# Edits to a nanobody against a GIY-YIG nuclease family protein

The target was a GIY-YIG nuclease family protein from Alphaproteobacteria: MVRTFHVYILTSVNRNVMYVGVTNNLENRLAEHRSGKGSAFTRRYQVHTLVHAEEYQYIEDAIAREKEIKGWRRSKKDALIEVTNPSWADLFETMVVIDPSLRSG

The starting nanobody, numbered sequentially along its chain, was: QVQLAETGGGLVQPGGARTLSCAASESIFKMYAMGWYRQAPGKPRELVAEISIVGILKYGDSLKGRFTISRDNAANTVNLQMNNLAPEDTALYYCNARREYSYSGDQYWGQGTQVTVSS

Predicted structure:
């Protein structure tokens, strides 16, 4: 079975709060965050907007990248996001268009 | 039909930088993962970078940190920024569009643009 890993960045709607994570199943992890079953941090601050994601074949590369990003000043994280997502669009909304089952309803 | 137009190749000195661009129709951007592959003489074609239709980024294993893929929404292009180039980066660089989440699996290639790194 081929596994992939994702390093991802979530924000609150107003972008004031940011969460960096790694997962082996991005779609399920996003569903957990949005349903209130994510980390206590993301639940408390309503950090659900997916603004950035990177795919890795090996878990150690994903973990190293997660640690790297977490160590950056906020302005560097913003710059990373804006290179590919200058509008700070919620990438999850595009995922739901492709697979509507990702949204409960 | 589908047309992928690469620009930006050429001769570059070691340590230099270059941006490759691939223009595609809006419909390709909406339904296809866009990316760059390269092929050096005597070597198989390899992934350089790809951006999925949902915006997920993927980079080739040997290229992390030096190459960045990005989208220019005004130009409908996918760009590859290449920094700190070395002779080992000499290759024909191909734009690629690959249909995601589809039974067809359609895939399209540009004609390629040559990047040559020499002193």

All structures and binding effects described here were computed, not measured.

## CDR2 and the target strand at Ala53

The first variant, G55R in CDR2, ranked far lower than the starting design. The binder's Gly55 had only grazed the target's Ala53 and Leu91, and with arginine the complex could not be modelled reliably. A long, charged side chain probably had too little room in this partly nonpolar spot.

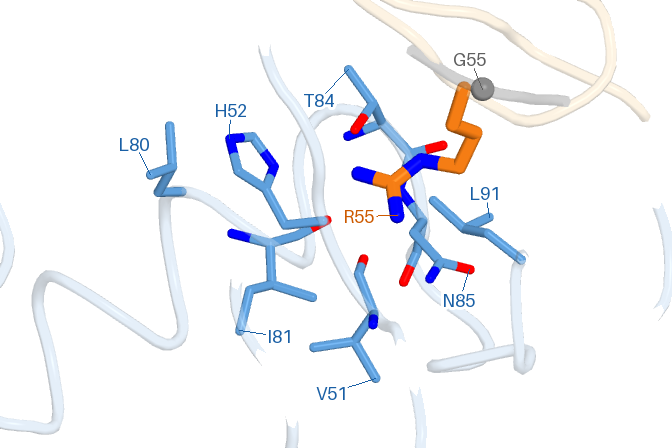
G55R laid onto the earlier pose near target His52, Thr84 and Leu91, with the old side chain in gray, the new one in orange and target residues in blue. Here and below, any dashes link polar atoms that lie close in one sampled model; the description keeps to bonds found in a majority of the models.

Next door, I56Q brought a large predicted loss. The binder's Ile56 had rested against the target's His6 and Ala53, both on strands, whereas the glutamine variant found no convincing placement. An amide is costly to bury without hydrogen-bond partners, so it may have been a poor substitute for the branched hydrocarbon.

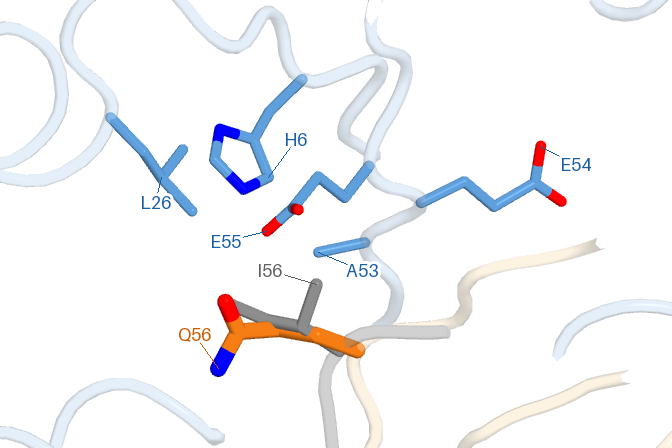
I56Q laid onto the earlier pose, with target His6, Ala53, Glu54 and Glu55.

## CDR2 and the helical patch from Leu91 to Ile98

I53Y, also in CDR2, was predicted to be beneficial and became the best design so far. The binder's Ile53 had touched only the target's Ile98. Tyrosine kept that contact and reached Thr94 as well, about one helical turn away, which suggests that its broad ring covered more of this surface.

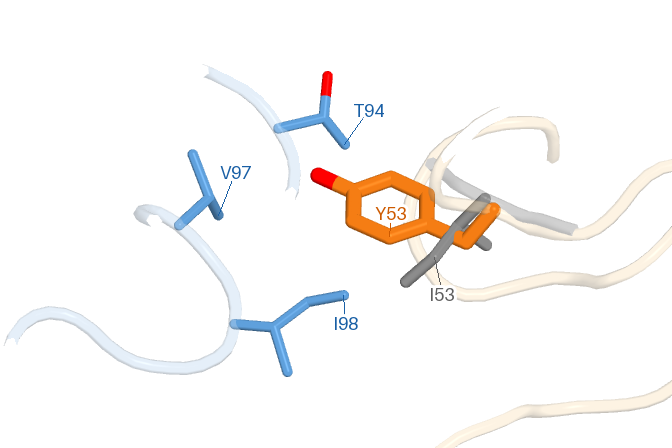
I53Y beside target Thr94, Val97 and Ile98.

Replacing the new tyrosine, Y53K ranked far lower. The ring's contacts with the target's Thr94 and Ile98 gave way to an uncertain binding mode. Lysine has the length to reach this patch, but its flexible chain and charged tip seem less suited to it than either isoleucine or tyrosine.

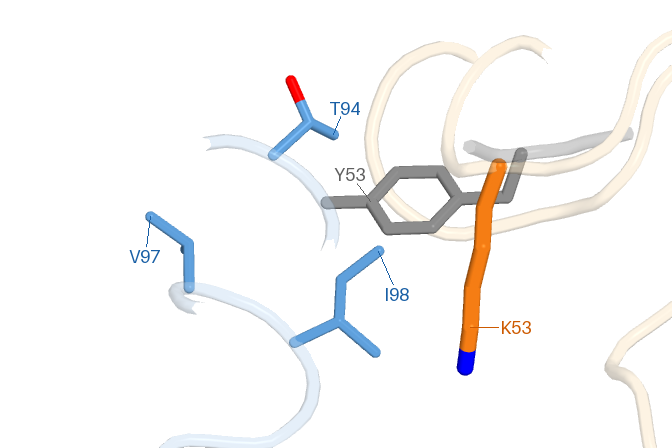
Y53K with target Thr94, Val97 and Ile98.

V54M was predicted to destabilize the complex severely. The binder's Val54, in CDR2, had nestled against the target's Thr94 and Met95, and methionine left no dependable pose. Since both side chains are nonpolar, the likely trouble was methionine's extra length and flexibility.

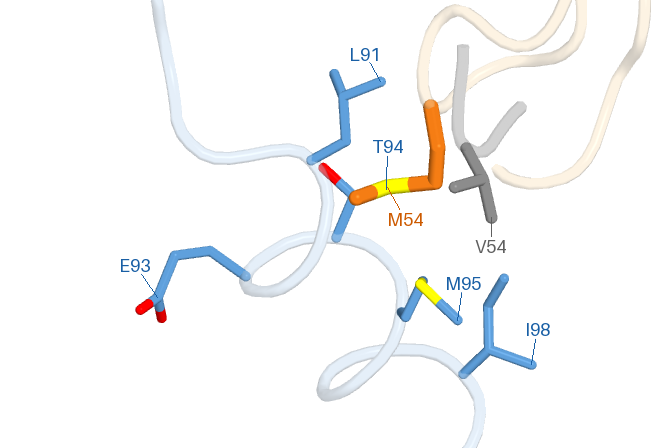
V54M laid onto the earlier pose near target Leu91, Thr94, Met95 and Ile98.

A smaller residue at the same position, V54S, also gave a large predicted loss. Serine has a hydroxyl and none of the methyl groups that valine offered to the target's Thr94 and Met95, and its placement was again unresolved. Together, these variants suggested that the site needed both a compact shape and a nonpolar surface.

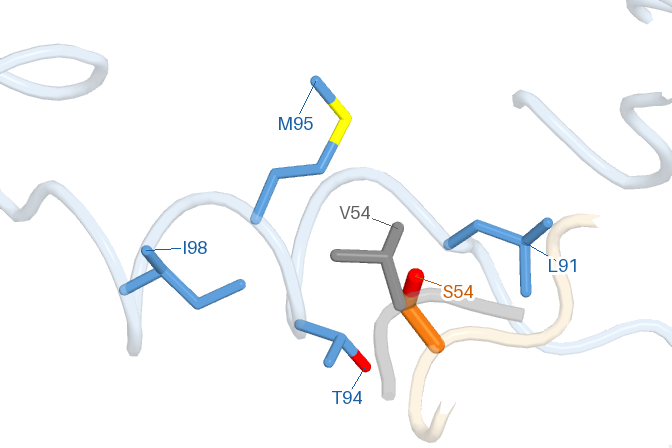
V54S laid onto the earlier pose near target Leu91, Thr94, Met95 and Ile98.

V54M+Y101Q, which added a CDR3 edit to the methionine, ranked far below the best design so far. It altered both the valine that met the target's Thr94 and Met95 and the tyrosine that leaned on its Ile98, and no reliable complex emerged. V54M had already produced a large predicted loss alone, so little could be learned about glutamine at position 101.

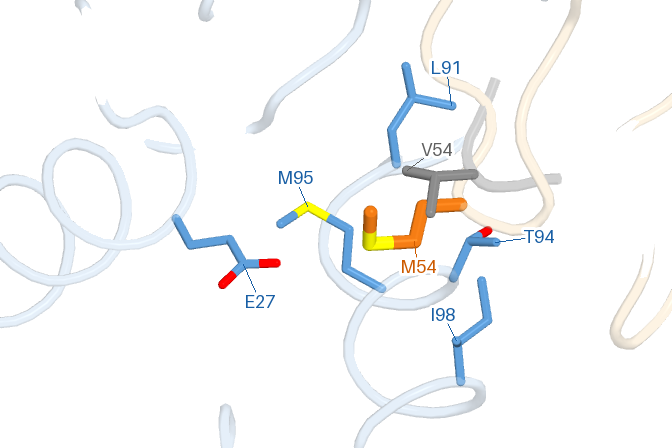
V54M from the V54M+Y101Q variant, with target Glu27, Leu91, Thr94, Met95 and Ile98.

## Positions 56 to 59 and the strand edge

M31L+L57P, spanning CDR1 and CDR2, was predicted to be strongly deleterious. The binder's Met31 had merely brushed the target's Val97. Leu57, however, had formed main-chain hydrogen bonds with the target's Ala53 and Glu55, much as neighbouring strands pair, while its side chain lay against Glu54 and Thr84. Proline has no backbone NH to donate, which could explain why the variant lacked a credible pose, although neither edit was tested alone.

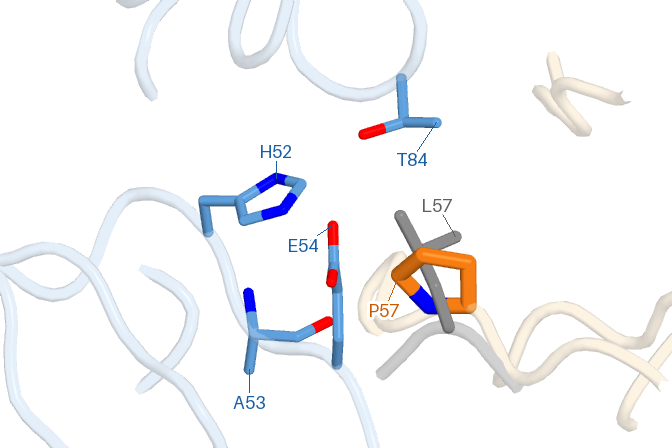
L57P laid onto the earlier pose, with target His52, Ala53, Glu54 and Thr84.

Another pair, I56F+D106P, ranked far lower too. In the best design so far, the binder's Ile56 lay along the target's His6, Ala53, Glu54 and Glu55, while Asp106 in CDR3 made no consistent contact. The variant could not be placed with confidence. A phenyl ring may have crowded the strand, or proline may have reshaped CDR3, and the two effects could not be separated.

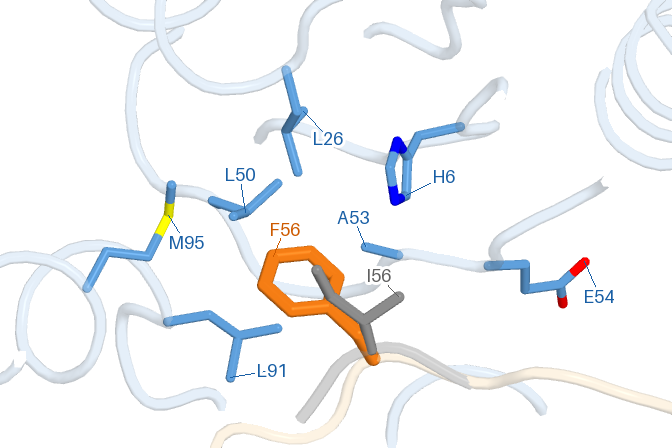
I56F laid onto the earlier pose near target His6, Leu26, Ala53 and Glu54.

I56Y by itself produced a large predicted loss. With tyrosine in place of the isoleucine that fitted against the target's His6 and Ala53 to Glu55, the model settled on no trustworthy arrangement. Taken with the glutamine and phenylalanine variants, this pointed to a site suited to a moderately sized aliphatic side chain.

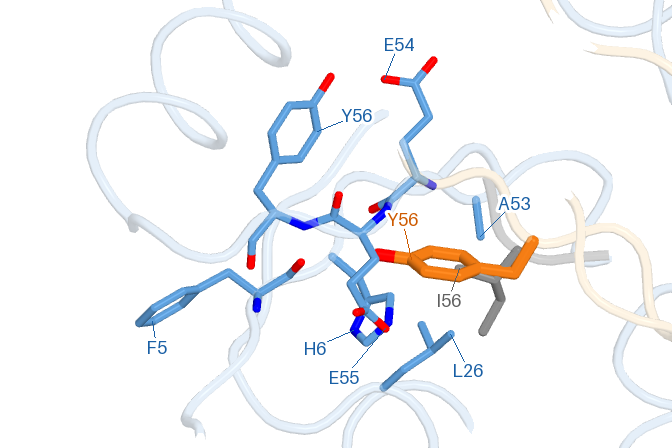
I56Y laid onto the earlier pose near target His6, Ala53, Glu54 and Glu55.

For V54H+L57Y, the prediction was a much less stable complex. Rings replaced both the valine facing the target's Thr94 and Met95 and the leucine facing its Glu54 and Thr84, and the binding mode became uncertain. Either ring could have been too bulky, and histidine also brought polarity to a nonpolar contact.

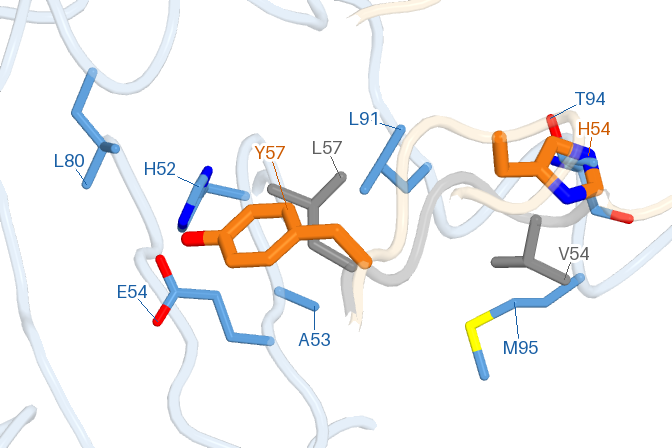
V54H+L57Y laid onto the earlier pose, with target Ala53, Glu54, Thr94 and Met95.

L57I ranked far lower than the best design so far. Isoleucine can make the same backbone hydrogen bonds to the target's Ala53 and Glu55 and matches leucine in size, yet it yielded no reliable pose. Its branch sits closer to the backbone, which may have spoiled the fit against Glu54 and Thr84, though the contacts alone did not explain so large an effect.

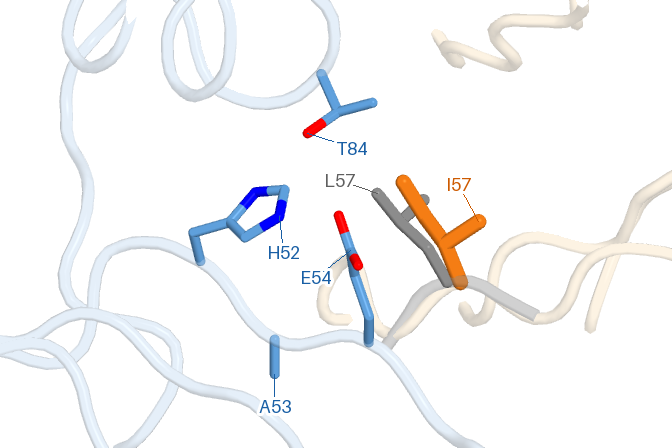
L57I laid onto the earlier pose, with target His52, Ala53, Glu54 and Thr84.

L57Q was likewise predicted to be highly deleterious. Glutamine is unbranched near the backbone, but it put a polar amide where leucine's methyl groups had been, beside the target's Glu54 and Thr84. The absence of a convincing complex suggested that the side chain's nonpolar contact mattered alongside the backbone pairing.

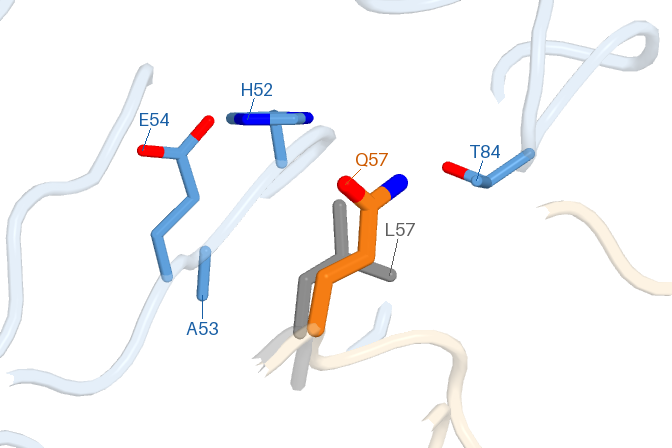
L57Q laid onto the earlier pose, with target His52, Ala53, Glu54 and Thr84.

Further along CDR2, Y59F gave a predicted gain and was carried forward with I53Y. Neither the tyrosine nor the phenylalanine touched the target consistently, so the contacts offered no explanation. Removing the hydroxyl may have subtly changed how the binder supported this loop.

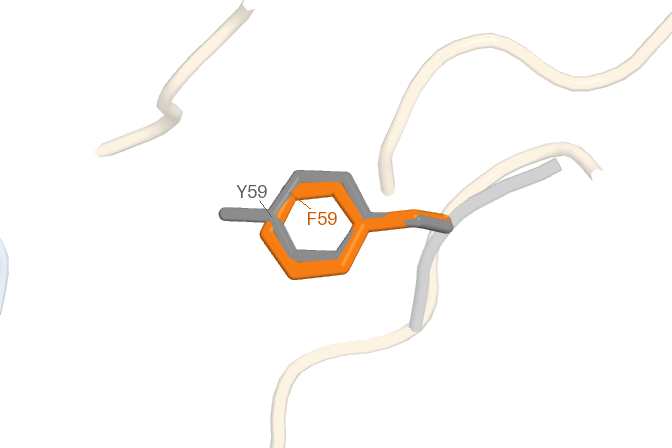
Y59F, with no target residue close enough to be drawn.

On that background, L57F ranked far lower. Leucine's backbone pairing with the target's Ala53 and Glu55 and its contacts with Glu54 and Thr84 gave way to a poorly defined complex. Phenylalanine is nonpolar but larger and flat, so this result, like that of isoleucine, suggested that leucine's particular shape mattered.

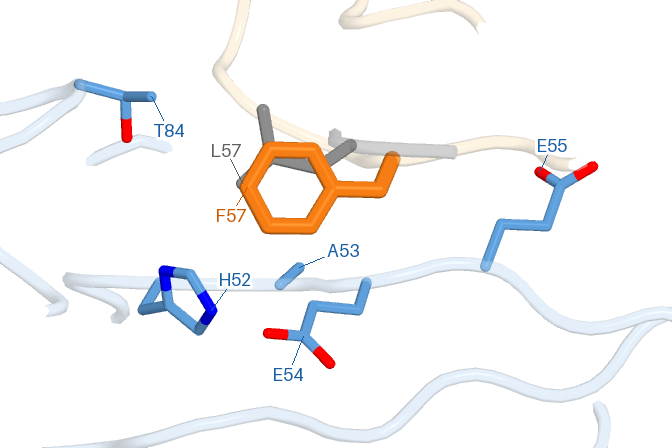
L57F with target His52, Ala53, Glu54, Glu55 and Thr84.

## Around the target's Leu91, Glu27 and Thr84

G55P+Y101K, in CDR2 and CDR3, was predicted to stabilize the complex and became the best design so far. Where glycine had barely reached the target, the binder's Pro55 packed against Leu91. Lys101 gave up tyrosine's contact with the target's Ile98 and formed a salt bridge with Glu27, while the binder's unedited Lys30 came to rest on Val97.

Unlike arginine, proline adds only a compact nonpolar ring, and it may also have steadied the loop. Lysine supplied a charge complementary to the glutamate. Both changes were chemically plausible, but neither was tested alone, so the predicted gain belonged to the pair.

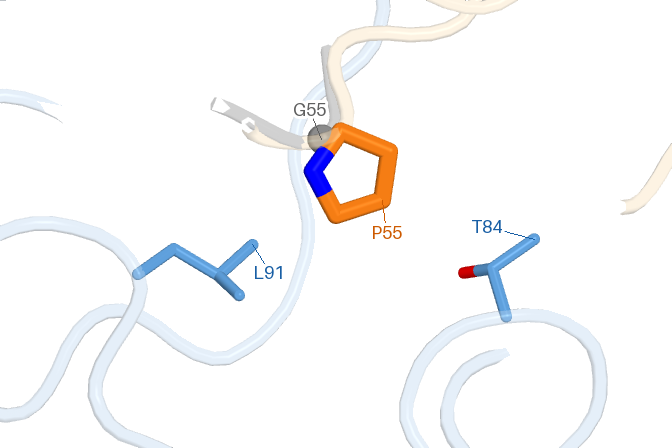
G55P from the G55P+Y101K variant, with target Thr84 and Leu91.

I51L, at the start of CDR2, was predicted to be neutral and was not kept. Both side chains touched the target's Thr84, but the surrounding contacts shifted. The binder's Pro55, Phe59 and Thr68 gained contacts with the target's Thr84, Tyr56 and Val83, respectively, while Lys30 left Val97 and Leu57 left Thr84. The binder's Asp61 also moved away from the like-charged Asp61 of the target. These changes apparently balanced out.

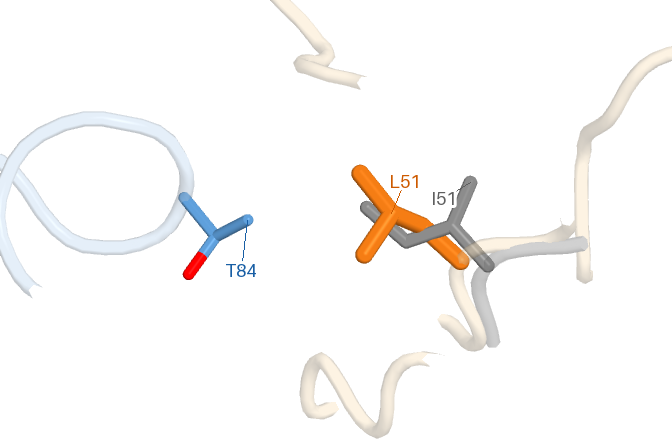
I51L beside target Thr84.

## The interface as a whole

The best design overall carried I53Y+G55P+Y59F+Y101K and ranked far higher than the start, with an interface predicted at moderate confidence.

Its sequence was: QVQLAETGGGLVQPGGARTLSCAASESIFKMYAMGWYRQAPGKPRELVAEISYVPILKFGDSLKGRFTISRDNAANTVNLQMNNLAPEDTALYYCNARREKSYSGDQYWGQGTQVTVSS

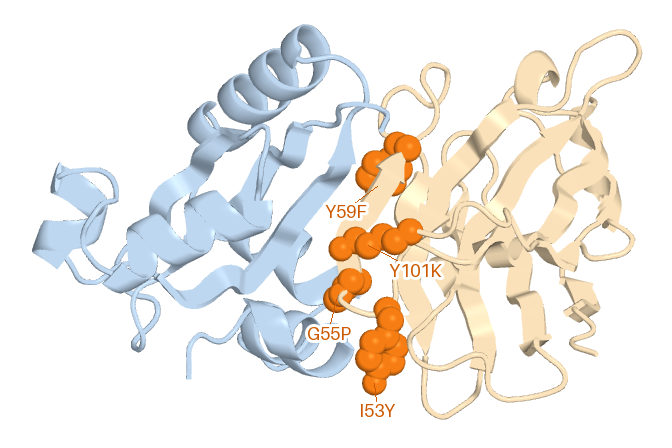
The whole final complex, with the target in pale blue, the binder in pale orange and the side chains that differ from the start as orange spheres.

The predictions favor a binder whose CDR2 pairs with the target's strand at Ala53 and Glu55 and covers the neighbouring helical surface with closely fitted, largely nonpolar side chains. On the strand, they favor leucine at binder position 57, against Glu54 and Thr84, and isoleucine at 56, against Ala53 and Glu54. On the helical patch, they favor valine at 54, which met Leu91 and Met95 in the final design, and tyrosine at 53, across Thr94 and Ile98.

Proline at 55 against Leu91 and lysine at 101 opposite Glu27 are favored as a pair. Phenylalanine is preferred to tyrosine at 59 for reasons the contacts did not reveal, and position 51 accepts isoleucine or leucine. The two Asp61 residues remained close in the final design, a possible repulsion that no edit tested directly.

The predictions argue against long, positively charged side chains at 53 or 55, a longer or polar residue at 54, and rings or glutamine at 56 or 57. At 57, even exchanging leucine for isoleucine is disfavored.